Client: How does an antibody grip a patch where a tryptophan, a proline and a valine lie among charged and amide side chains? The target is a resolvase/invertase-type recombinase catalytic domain-containing protein from Nocardia.

Target sequence: MTLKPIAVGYLRRDIAGVAQPWNETQIRSLARRLGYNLAKTVVFGASTAHPVPELIEAARRAKADAVIVPSVTHFDGNAVPGELTRVVDVVTVSPEETYARWSLNPTRWSDHTPDPT

Starting antibody Fv: VH: EVQLQESGPSLVKPSQTLSLTCSVTGDSISSNSWSWIRKFPGNKLEYMGYIYDDGDTDYHPSLKSRISITRDTSKNQHYLQLSSVTTEDTATYYCANGYFNYWGEGTLVTVSA VL: DIVLTQSPATLSVTPGDSVSLSCRASQSVDEFFHWYQQKSHESPRLLIKYISELESGIPSRFSGSGSGTDFTLSINSVETEDFGMYFCQQLEGSTATFGGGTKLEIK

In silico complex, binder last:
């Protein structure tokens, strides 16, 4: 039992601009400090039609426990999407905050299915 | 270790296009971002533009009408083109990675009739 | 556009002196503010990142501070290897901006 929780980084290129490598460094540093295994960082441009559904799918494929982003400005509406926190924690770098996932509701099967094994 | 090296002509005539190559070793250019910077006589640095890991580009607004940054991932090189040069474009030209912690040695380009 | 103004343009010191180099931004800047050193015949080297964090391998005699529009690079007990140019840098949107530089030279 030594598996670290998995994180996926996320940023929008059109928000980060030339600071993108610095944002990626901040994400890596925060993941390390908080004890995550950072699987990858997903970068979308302004032309990505459905960024949050695609991010959720990337997080699911990575079996991520968290998504780490530079700030909420990387989401439309400058707020963490509710559909994202239904499946993962969301951690912002600046300001550093954690938006806890809803997956701790074990009585409704759609967002928590206990593994019988 | 990432290494970068600029190459190209050291003398260009006014109104011509300045063309430089940045050759990268120790990293794939498609897994990182890259930039061109120049240093004028008098030690002033000017950021020129940026090419992202997906090949998209951003340019300094003062150069946007004259600059092009491109890449060839099979050669692991990226390129600067600056059109319609004048003597005011005389500078040492550097390529760097997107974090600006790895720089080439720089190449002096003189624009003179 | 943000303008970064460095002062003084030249600073003449004796090894062992402690110095401060100033960089003022024309408007408030965020944490993507960095300091670079360029010695004669060398390429620029990153010294300080995120205003105050030393880059790996940089001696602890260097430090950075500031916020908003006013930033300072400090060198405690200048060594002969520290002479050269110092540039501040800010990243915003699609543009990196460098300051005009301060030359640190031996008195």
């Amino acid at each position: 039992m030594t598996l670290k929780p998995i994180a996926v980084g996320y940023l929008r290129r059109d928000i980060a601009g030339v600071a993108q490598p610095w944002n990626e460094t901040q994400i890596r540093s925060l993941a390390r400090r908080l004890g995550y295994n950072l699987a990858k960082t997903v970068v979308f441009g302004a032309s990505t039609a459905h960024p949050v559904p695609e991010l959720i799918e990337a997080a699911r494929r990575a079996k991520a426990d968290a998504v780490i982003v530079p700030s909420v400005t990387h989401f439309d509406g400058n707020a963490v999407p509710g559909e994202l926190t239904r499946v993962v924690d969301v951690v912002t770098v600046s300001p550093e905050e954690t938006y806890a996932r809803w997956s701790l509701n074990p009585t409704r099967w759609s967002d928590h299915t206990p593994d019988p094994t | 270790e990432v290494q970068l090296q600029e190459s190209g002509p050291s003398l260009v005539k006014p109104s011509q296009t300045l063309s430089l190559t940045c050759s990268v070793t120790g990293d794939s250019i498609s897994s990182n971002s890259w930039s061109w910077i120049r240093k004028f006589p008098g030690n002033k640095l000017e950021y020129m533009g940026y090419i992202y890991d997906d090949g998209d580009t951003d340019y300094h607004p003062s150069l946007k009408s004259r600059i092009s940054i491109t890449r060839d991932t099979s050669k692991n090189q990226h390129y600067l083109q600056l059109s319609s040069v004048t003597t005011e474009d005389t500078a040492t030209y550097y390529c760097a990675n997107g974090y600006f912690n790895y720089w080439g040695e720089g190449t002096l380009v003189t624009v003179s009739a | 556009d943000i303008v970064l103004t460095q002062s003084p343009a030249t600073l003449s010191v004796t090894p062992g002196d402690s110095v401060s180099l100033s960089c003022r931004a024309s408007q408030s800047v965020d944490e993507f503010f960095h300091w670079y050193q360029q010695k004669s015949h060398e390429s620029p080297r990153l010294l300080i990142k995120y205003i105050s964090e030393l880059e790996s391998g940089i001696p602890s005699r260097f430090s950075g501070s500031g916020s908003g529009t006013d930033f300072t690079l400090s060198i405690n007990s200048v060594e002969t290897e520290d002479f050269g140019m110092y540039f501040c840098q800010q990243l915003e949107g699609s543009t990196a901006t460098f300051g005009g530089g301060t030359k640190l030279e031996i008195k």

Consultant: It has to cover the greasy groups while leaving the polar ones a partner or access to water. Every structure and every verdict on binding here comes from computation, not from experiment. Numbering runs sequentially along each chain, not by an antibody convention.

Initially, light-chain F32, H34, L46, K49, Y50 and L91 gather around target W22, while heavy-chain D53 and D54 form salt bridges with target R13. Each mutant is made from, and compared with, the best design so far, called the template.

Client: What comes of heavy-chain Y50I in CDR-H2 together with heavy-chain Y99G in CDR-H3?

Consultant: The pair is predicted to strengthen binding greatly, and becomes the template. Heavy-chain Y50 rests against target V18 and P21, and heavy-chain Y99 against target P21, W22 and T25; their replacements only graze the site. However, heavy-chain F100 now meets target W22, and heavy-chain Y52 gains contact with target Q20 and a hydrogen bond to the target G17 backbone. Removing bulk may let these neighbors settle in, though neither replacement can be credited alone.

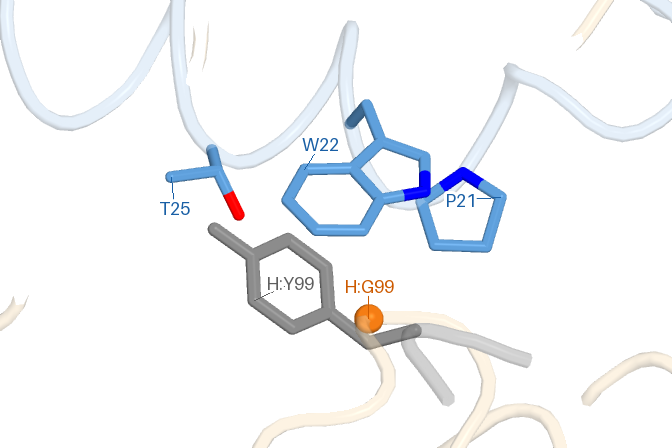
Heavy-chain Y99G beside target P21, W22 and T25, with the old side chain gray, the new one orange and target residues blue. The close-ups each come from a single predicted structure, whose polar contacts are dashed; only those that persist from model to model count as bonds in the text.

Client: What about heavy-chain Y52F in CDR-H2 with light-chain A96Y in CDR-L3?

Consultant: That is computed to be highly unfavorable, and no reliable bound arrangement emerges. Heavy-chain Y52 lies against target R13 and Q20, and losing its hydroxyl may cost the bond to target G17. Light-chain A96 just brushes target V18, where tyrosine might not fit.

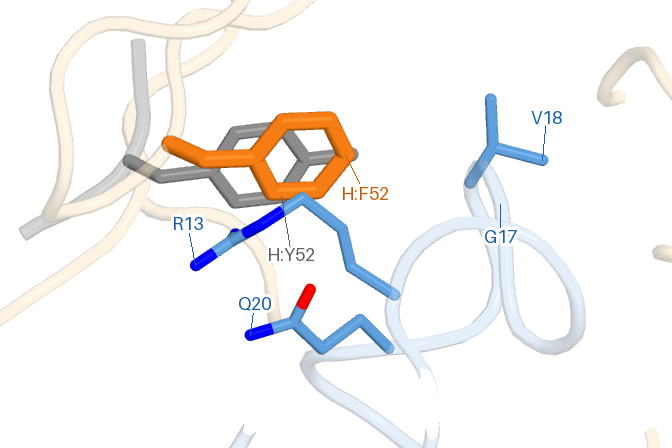
Heavy-chain Y52F with target R13, G17, V18 and Q20.

Client: And two light-chain leucines, E31L in CDR-L1 and T95L in CDR-L3?

Consultant: They are predicted to weaken binding sharply. Light-chain E31 hydrogen-bonds to target Q26 and S94, which a leucine side chain cannot do, while light-chain T95 hardly reaches target V18. The mutant's placement is uncertain, so blaming the lost bonds is only an inference.

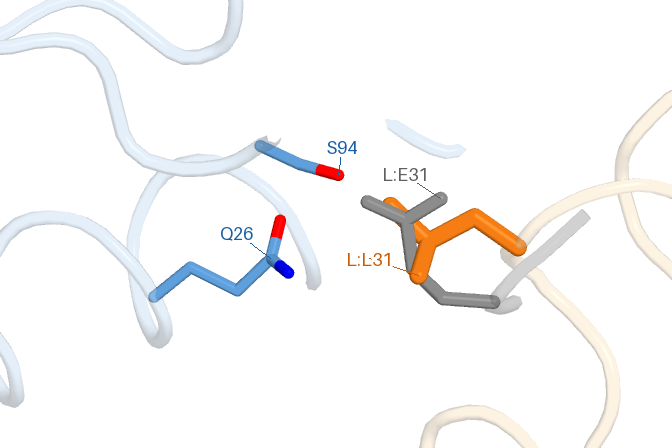
Light-chain E31L with target Q26 and S94.

Client: How does light-chain Y50N in CDR-L2 fare alongside light-chain A96V?

Consultant: It is computed to be strongly unfavorable. Light-chain Y50 leans on target W22 and Q26 and hydrogen-bonds to the W22 backbone, whereas the shorter asparagine merely skims target W22 and S94. The valine finds no lasting contact. Elsewhere, heavy-chain contacts shift toward target P21 and R28, away from R13 and G17. Losing the aromatic cover plausibly unsettles the fit.

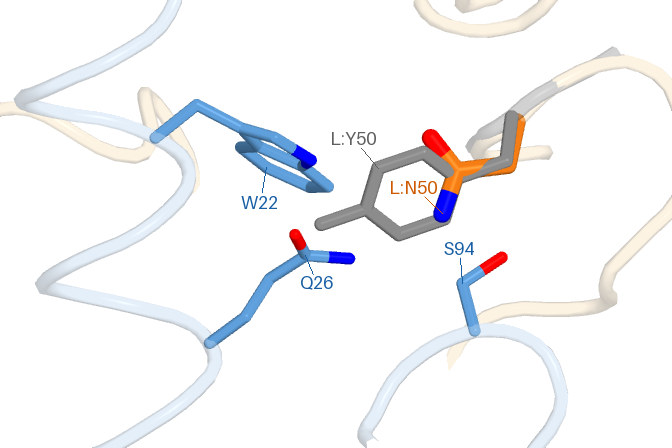
Light-chain Y50N with target W22, Q26 and S94, the old binder superimposed on the new pose.

Client: Suppose CDR-H3 takes heavy-chain G98S and G99Y?

Consultant: Binding is predicted to weaken greatly, with no dependable model of the complex. Both glycines sit at the edge of target P21 and W22. Side chains there, including the restored tyrosine, could crowd the target helix or reshape the loop.

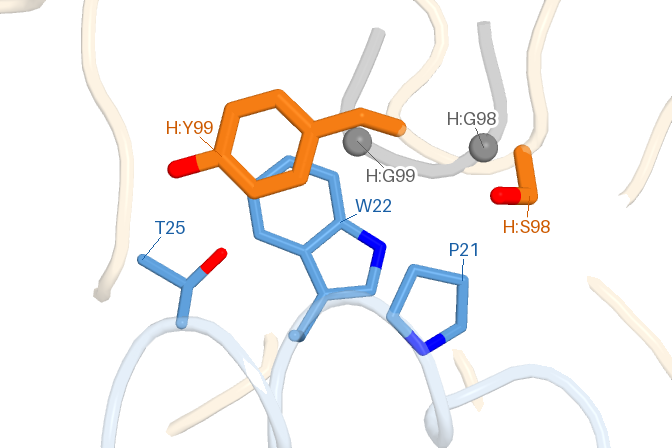
Heavy-chain G99Y and G98S with target P21, W22 and T25.

Client: What of heavy-chain F100Q, also in CDR-H3, with light-chain A96V?

Consultant: This mutant is computed to be very unfavorable. Heavy-chain F100 presses on target W22, and a flexible, polar glutamine is probably a poor substitute against an indole ring. The binder cannot be placed with confidence, so the valine's role near target V18 stays unclear.

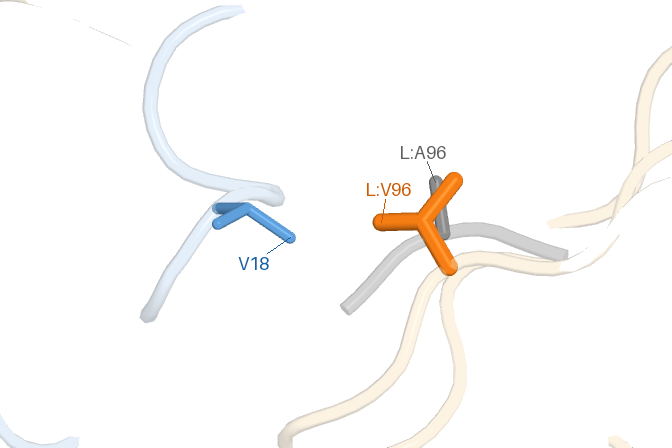
Light-chain A96V near target V18, the mutant superimposed on the template's pose.

Client: What happens with light-chain E31G plus light-chain L91Y in CDR-L3?

Consultant: Together they are predicted to weaken binding substantially. Glycine removes the side chain that can bond with target Q26 and S94. Light-chain L91 fits against target V18 and W22, where tyrosine may be too large. With no trustworthy pose, either explanation remains possible.

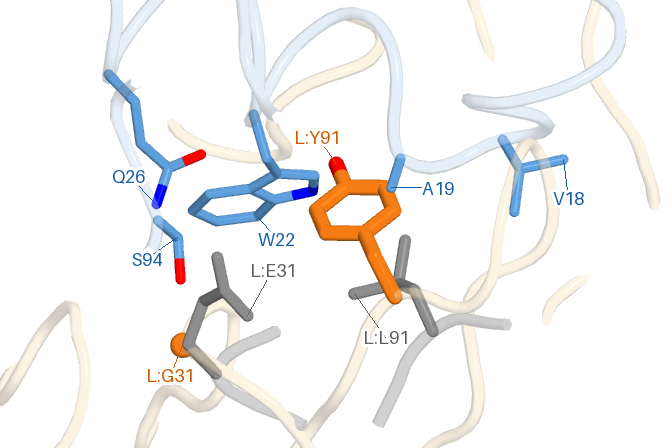
Light-chain L91Y and E31G with target V18, A19, W22, Q26 and S94, overlaid on the template's pose.

Client: And heavy-chain G98S paired with light-chain S94N in CDR-L3?

Consultant: The result is computed to be highly unfavorable, and the docking is unresolved. Heavy-chain G98 only grazes target P21 and W22, as light-chain S94 does target V18, so contacts explain little. The heavy-chain loop may need a backbone shape that glycine adopts most easily.

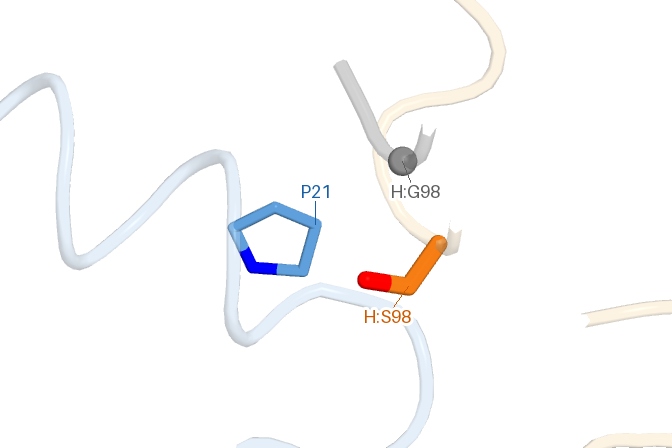
Heavy-chain G98S beside target P21.

Client: How about adding charges, with heavy-chain Y52R and light-chain S94D?

Consultant: Those replacements are predicted to weaken binding by a wide margin. Arginine keeps the hydrogen bond to the target G17 backbone and adds one to target Q20, but loses the tyrosine's packing on target R13 and Q20. It may also repel that R13. The aspartate only brushes target G17 and V18. An extra hydrogen bond need not mean a better interface.

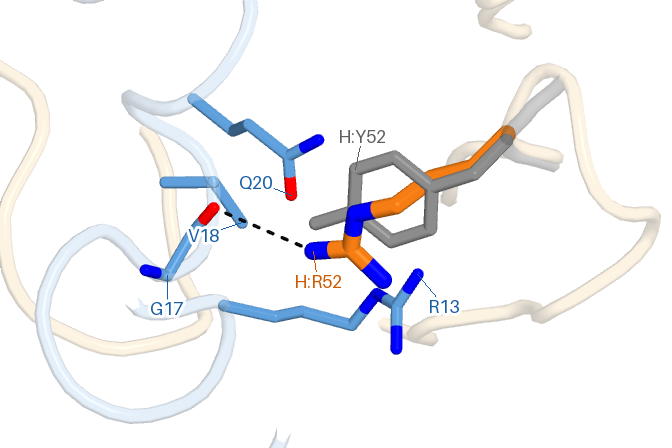
Heavy-chain Y52R with target R13, G17, V18 and Q20.

Client: What do light-chain Y50E and L91V do?

Consultant: They are computed to be strongly unfavorable, leaving no credible pose. Both original residues contact target W22. Glutamate puts a charge where an aromatic ring lies, and valine shortens the reach toward target V18 and W22, so both could leave hydrophobic surface poorly covered.

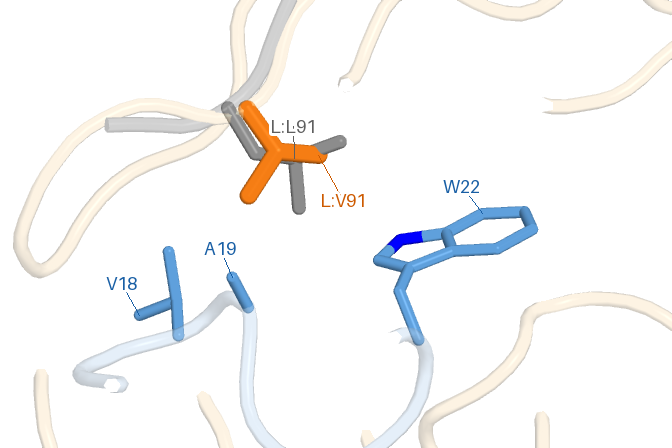
Light-chain L91V with target V18, A19 and W22.

Client: What if the heavy-chain replacements are G98M and G99F?

Consultant: That mutant is predicted to weaken binding severely. Hydrophobic groups might seem suited to target P21 and W22, which the glycines scarcely touch, yet no convincing complex results. Light contact apparently does not guarantee spare room.

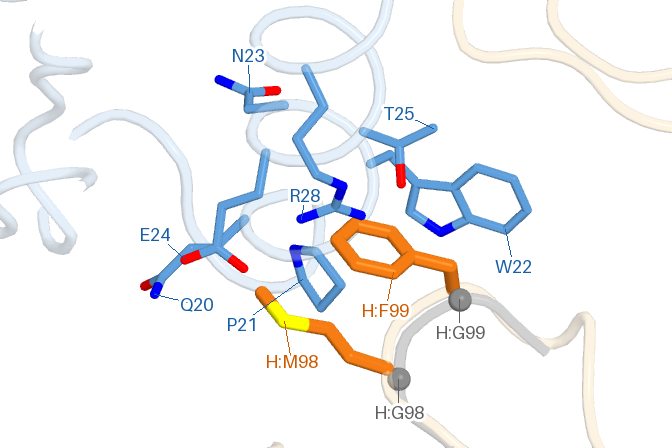
Heavy-chain G99F and G98M with target Q20 through T25 and R28, overlaid on the template's pose.

Client: Where does heavy-chain Y52V with light-chain L91F land?

Consultant: It is computed to be very unfavorable. Valine probably cannot span target R13, G17 and Q20 as the tyrosine does, and a rigid phenyl ring may suit target V18 and W22 less well than leucine. The new contacts are too uncertain to separate these ideas.

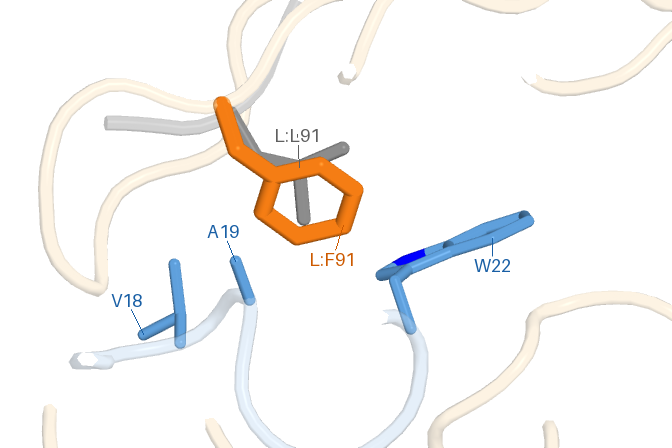
Light-chain L91F with target V18, A19 and W22, overlaid on the template's pose.

Client: And heavy-chain D53Y in CDR-H2 with heavy-chain G98R?

Consultant: Binding is predicted to weaken markedly, without a settled pose. Tyrosine cannot reproduce the aspartate's salt bridge to target R13, and arginine brings bulk and charge to a glycine position beside target P21 and W22.

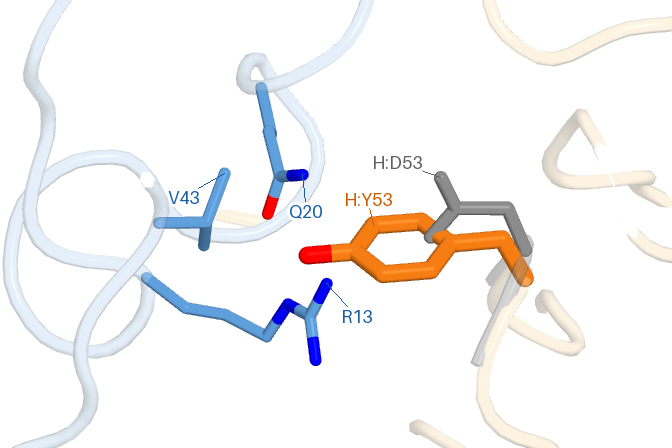
Heavy-chain D53Y with target R13, Q20 and V43, overlaid on the template's pose.

Client: What follows from heavy-chain I50Y with light-chain E92S in CDR-L3?

Consultant: This pair is predicted to strengthen binding, and becomes the template. The restored tyrosine rests on target P21, which isoleucine only skims, and serine brushes target V18 where glutamate has no stable contact. Heavy-chain S31 and N32 gain hydrogen bonds to target R28. Heavy-chain Y52 trades target R13 and G17 for P21, and heavy-chain D54 loses its salt bridge. Better cover of the proline may help, although the replacements are not separated. The tyrosine's return also suggests that heavy-chain Y99G drives the earlier gain.

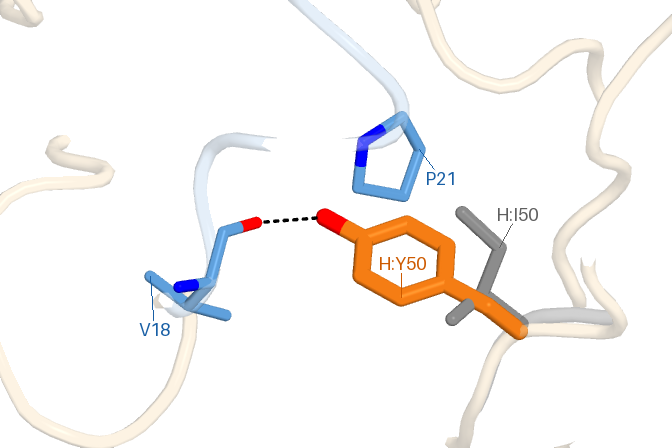
Heavy-chain I50Y with target V18 and P21, the old binder superimposed on the new pose.

Client: On that template, what about light-chain Y50W and S94E?

Consultant: They are computed to be highly unfavorable, with no reliable placement. Light-chain Y50 hydrogen-bonds to target W22 and lies against target W22 and S94; tryptophan is larger and lacks the hydroxyl, so being aromatic may not suffice. The glutamate adds charge near target V18 and could contribute.

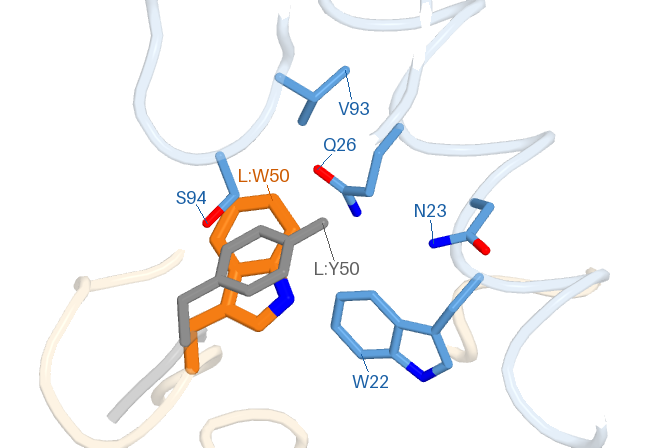
Light-chain Y50W with target W22, N23, Q26, V93 and S94.

Client: How does light-chain F32Y in CDR-L1 do with light-chain A96V?

Consultant: The combination is computed to be favorable, and is carried forward as the template. Tyrosine keeps the ring's contacts with target A19, W22 and N23 and adds a hydrogen bond to N23. Valine nestles against target V18, which alanine hardly reaches, and heavy-chain D54 regains its salt bridge to target R13. Either replacement may help. The same valine appears in two unfavorable mutants, so its partners or the different template probably matter there.

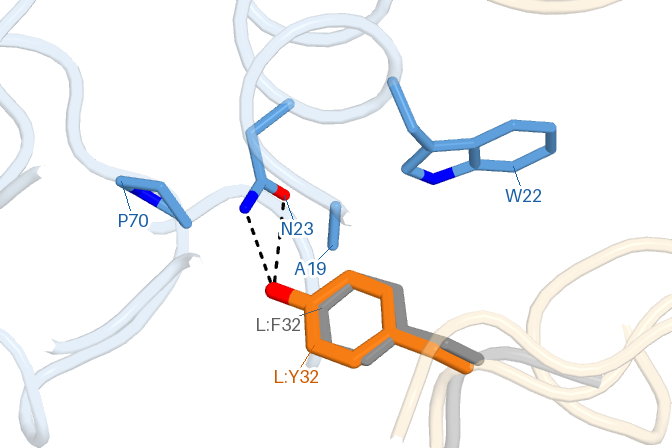
Light-chain F32Y with target A19, W22, N23 and P70.

Client: And heavy-chain Y50V with light-chain S94E?

Consultant: Predicted binding is essentially unchanged, so the template stays. Valine still meets target P21 but lacks the tyrosine's hydrogen bond to the target V18 backbone; glutamate, like serine, only grazes that V18. Heavy-chain S33 loses its packing on target P21, and heavy-chain D54 its salt bridge. The contacts do not explain why these losses cost so little. Since the glutamate is tolerated here, light-chain Y50W is the likelier culprit in their earlier pairing.

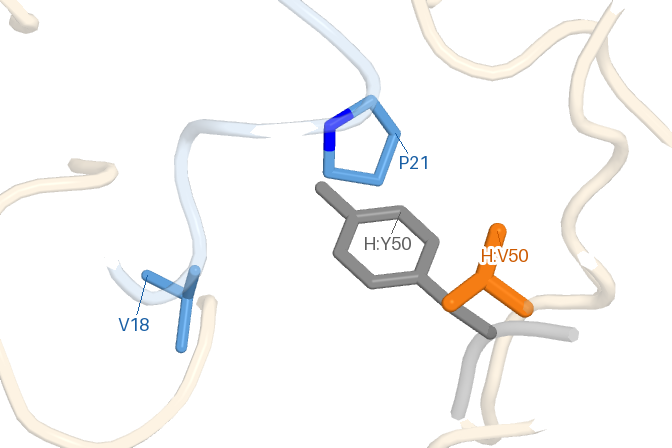
Heavy-chain Y50V with target V18 and P21.

Client: Which design comes out best overall?

Consultant: The one carrying heavy-chain Y99G and light-chain F32Y, E92S and A96V. Its interface is modelled with confidence, and it is predicted to bind far more strongly than the starting design.

Final sequence: VH: EVQLQESGPSLVKPSQTLSLTCSVTGDSISSNSWSWIRKFPGNKLEYMGYIYDDGDTDYHPSLKSRISITRDTSKNQHYLQLSSVTTEDTATYYCANGGFNYWGEGTLVTVSA VL: DIVLTQSPATLSVTPGDSVSLSCRASQSVDEYFHWYQQKSHESPRLLIKYISELESGIPSRFSGSGSGTDFTLSINSVETEDFGMYFCQQLSGSTVTFGGGTKLEIK

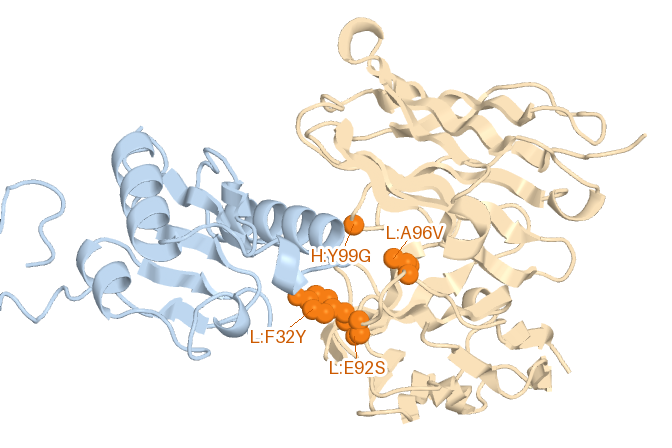
The whole final complex, with the target pale blue, the binder pale orange and side chains that differ from the start as orange spheres.

Client: So what does this target want from a binder?

Consultant: The predictions favor a close enclosure of target W22 by light-chain Y32, H34, L46, K49, Y50 and L91, with the tyrosines supplying both rings and hydrogen bonds. They favor glycine at heavy-chain 98 and 99, whose backbones bond to target W22 and T25. Modest aliphatic groups, light-chain L91 and V96, suit target A19 and V18. Heavy-chain Y52 covers target Q20 and P21, while heavy-chain 50 appears to accept tyrosine or a smaller hydrophobe. Acidic heavy-chain D54 and D56 pair with target R13.

They argue against adding side chains to those glycines, resizing light-chain Y50 or L91, replacing heavy-chain Y52 or F100, and removing the acids at light-chain 31 or heavy-chain 53. Because the replacements all come in pairs, each single-position preference remains an inference.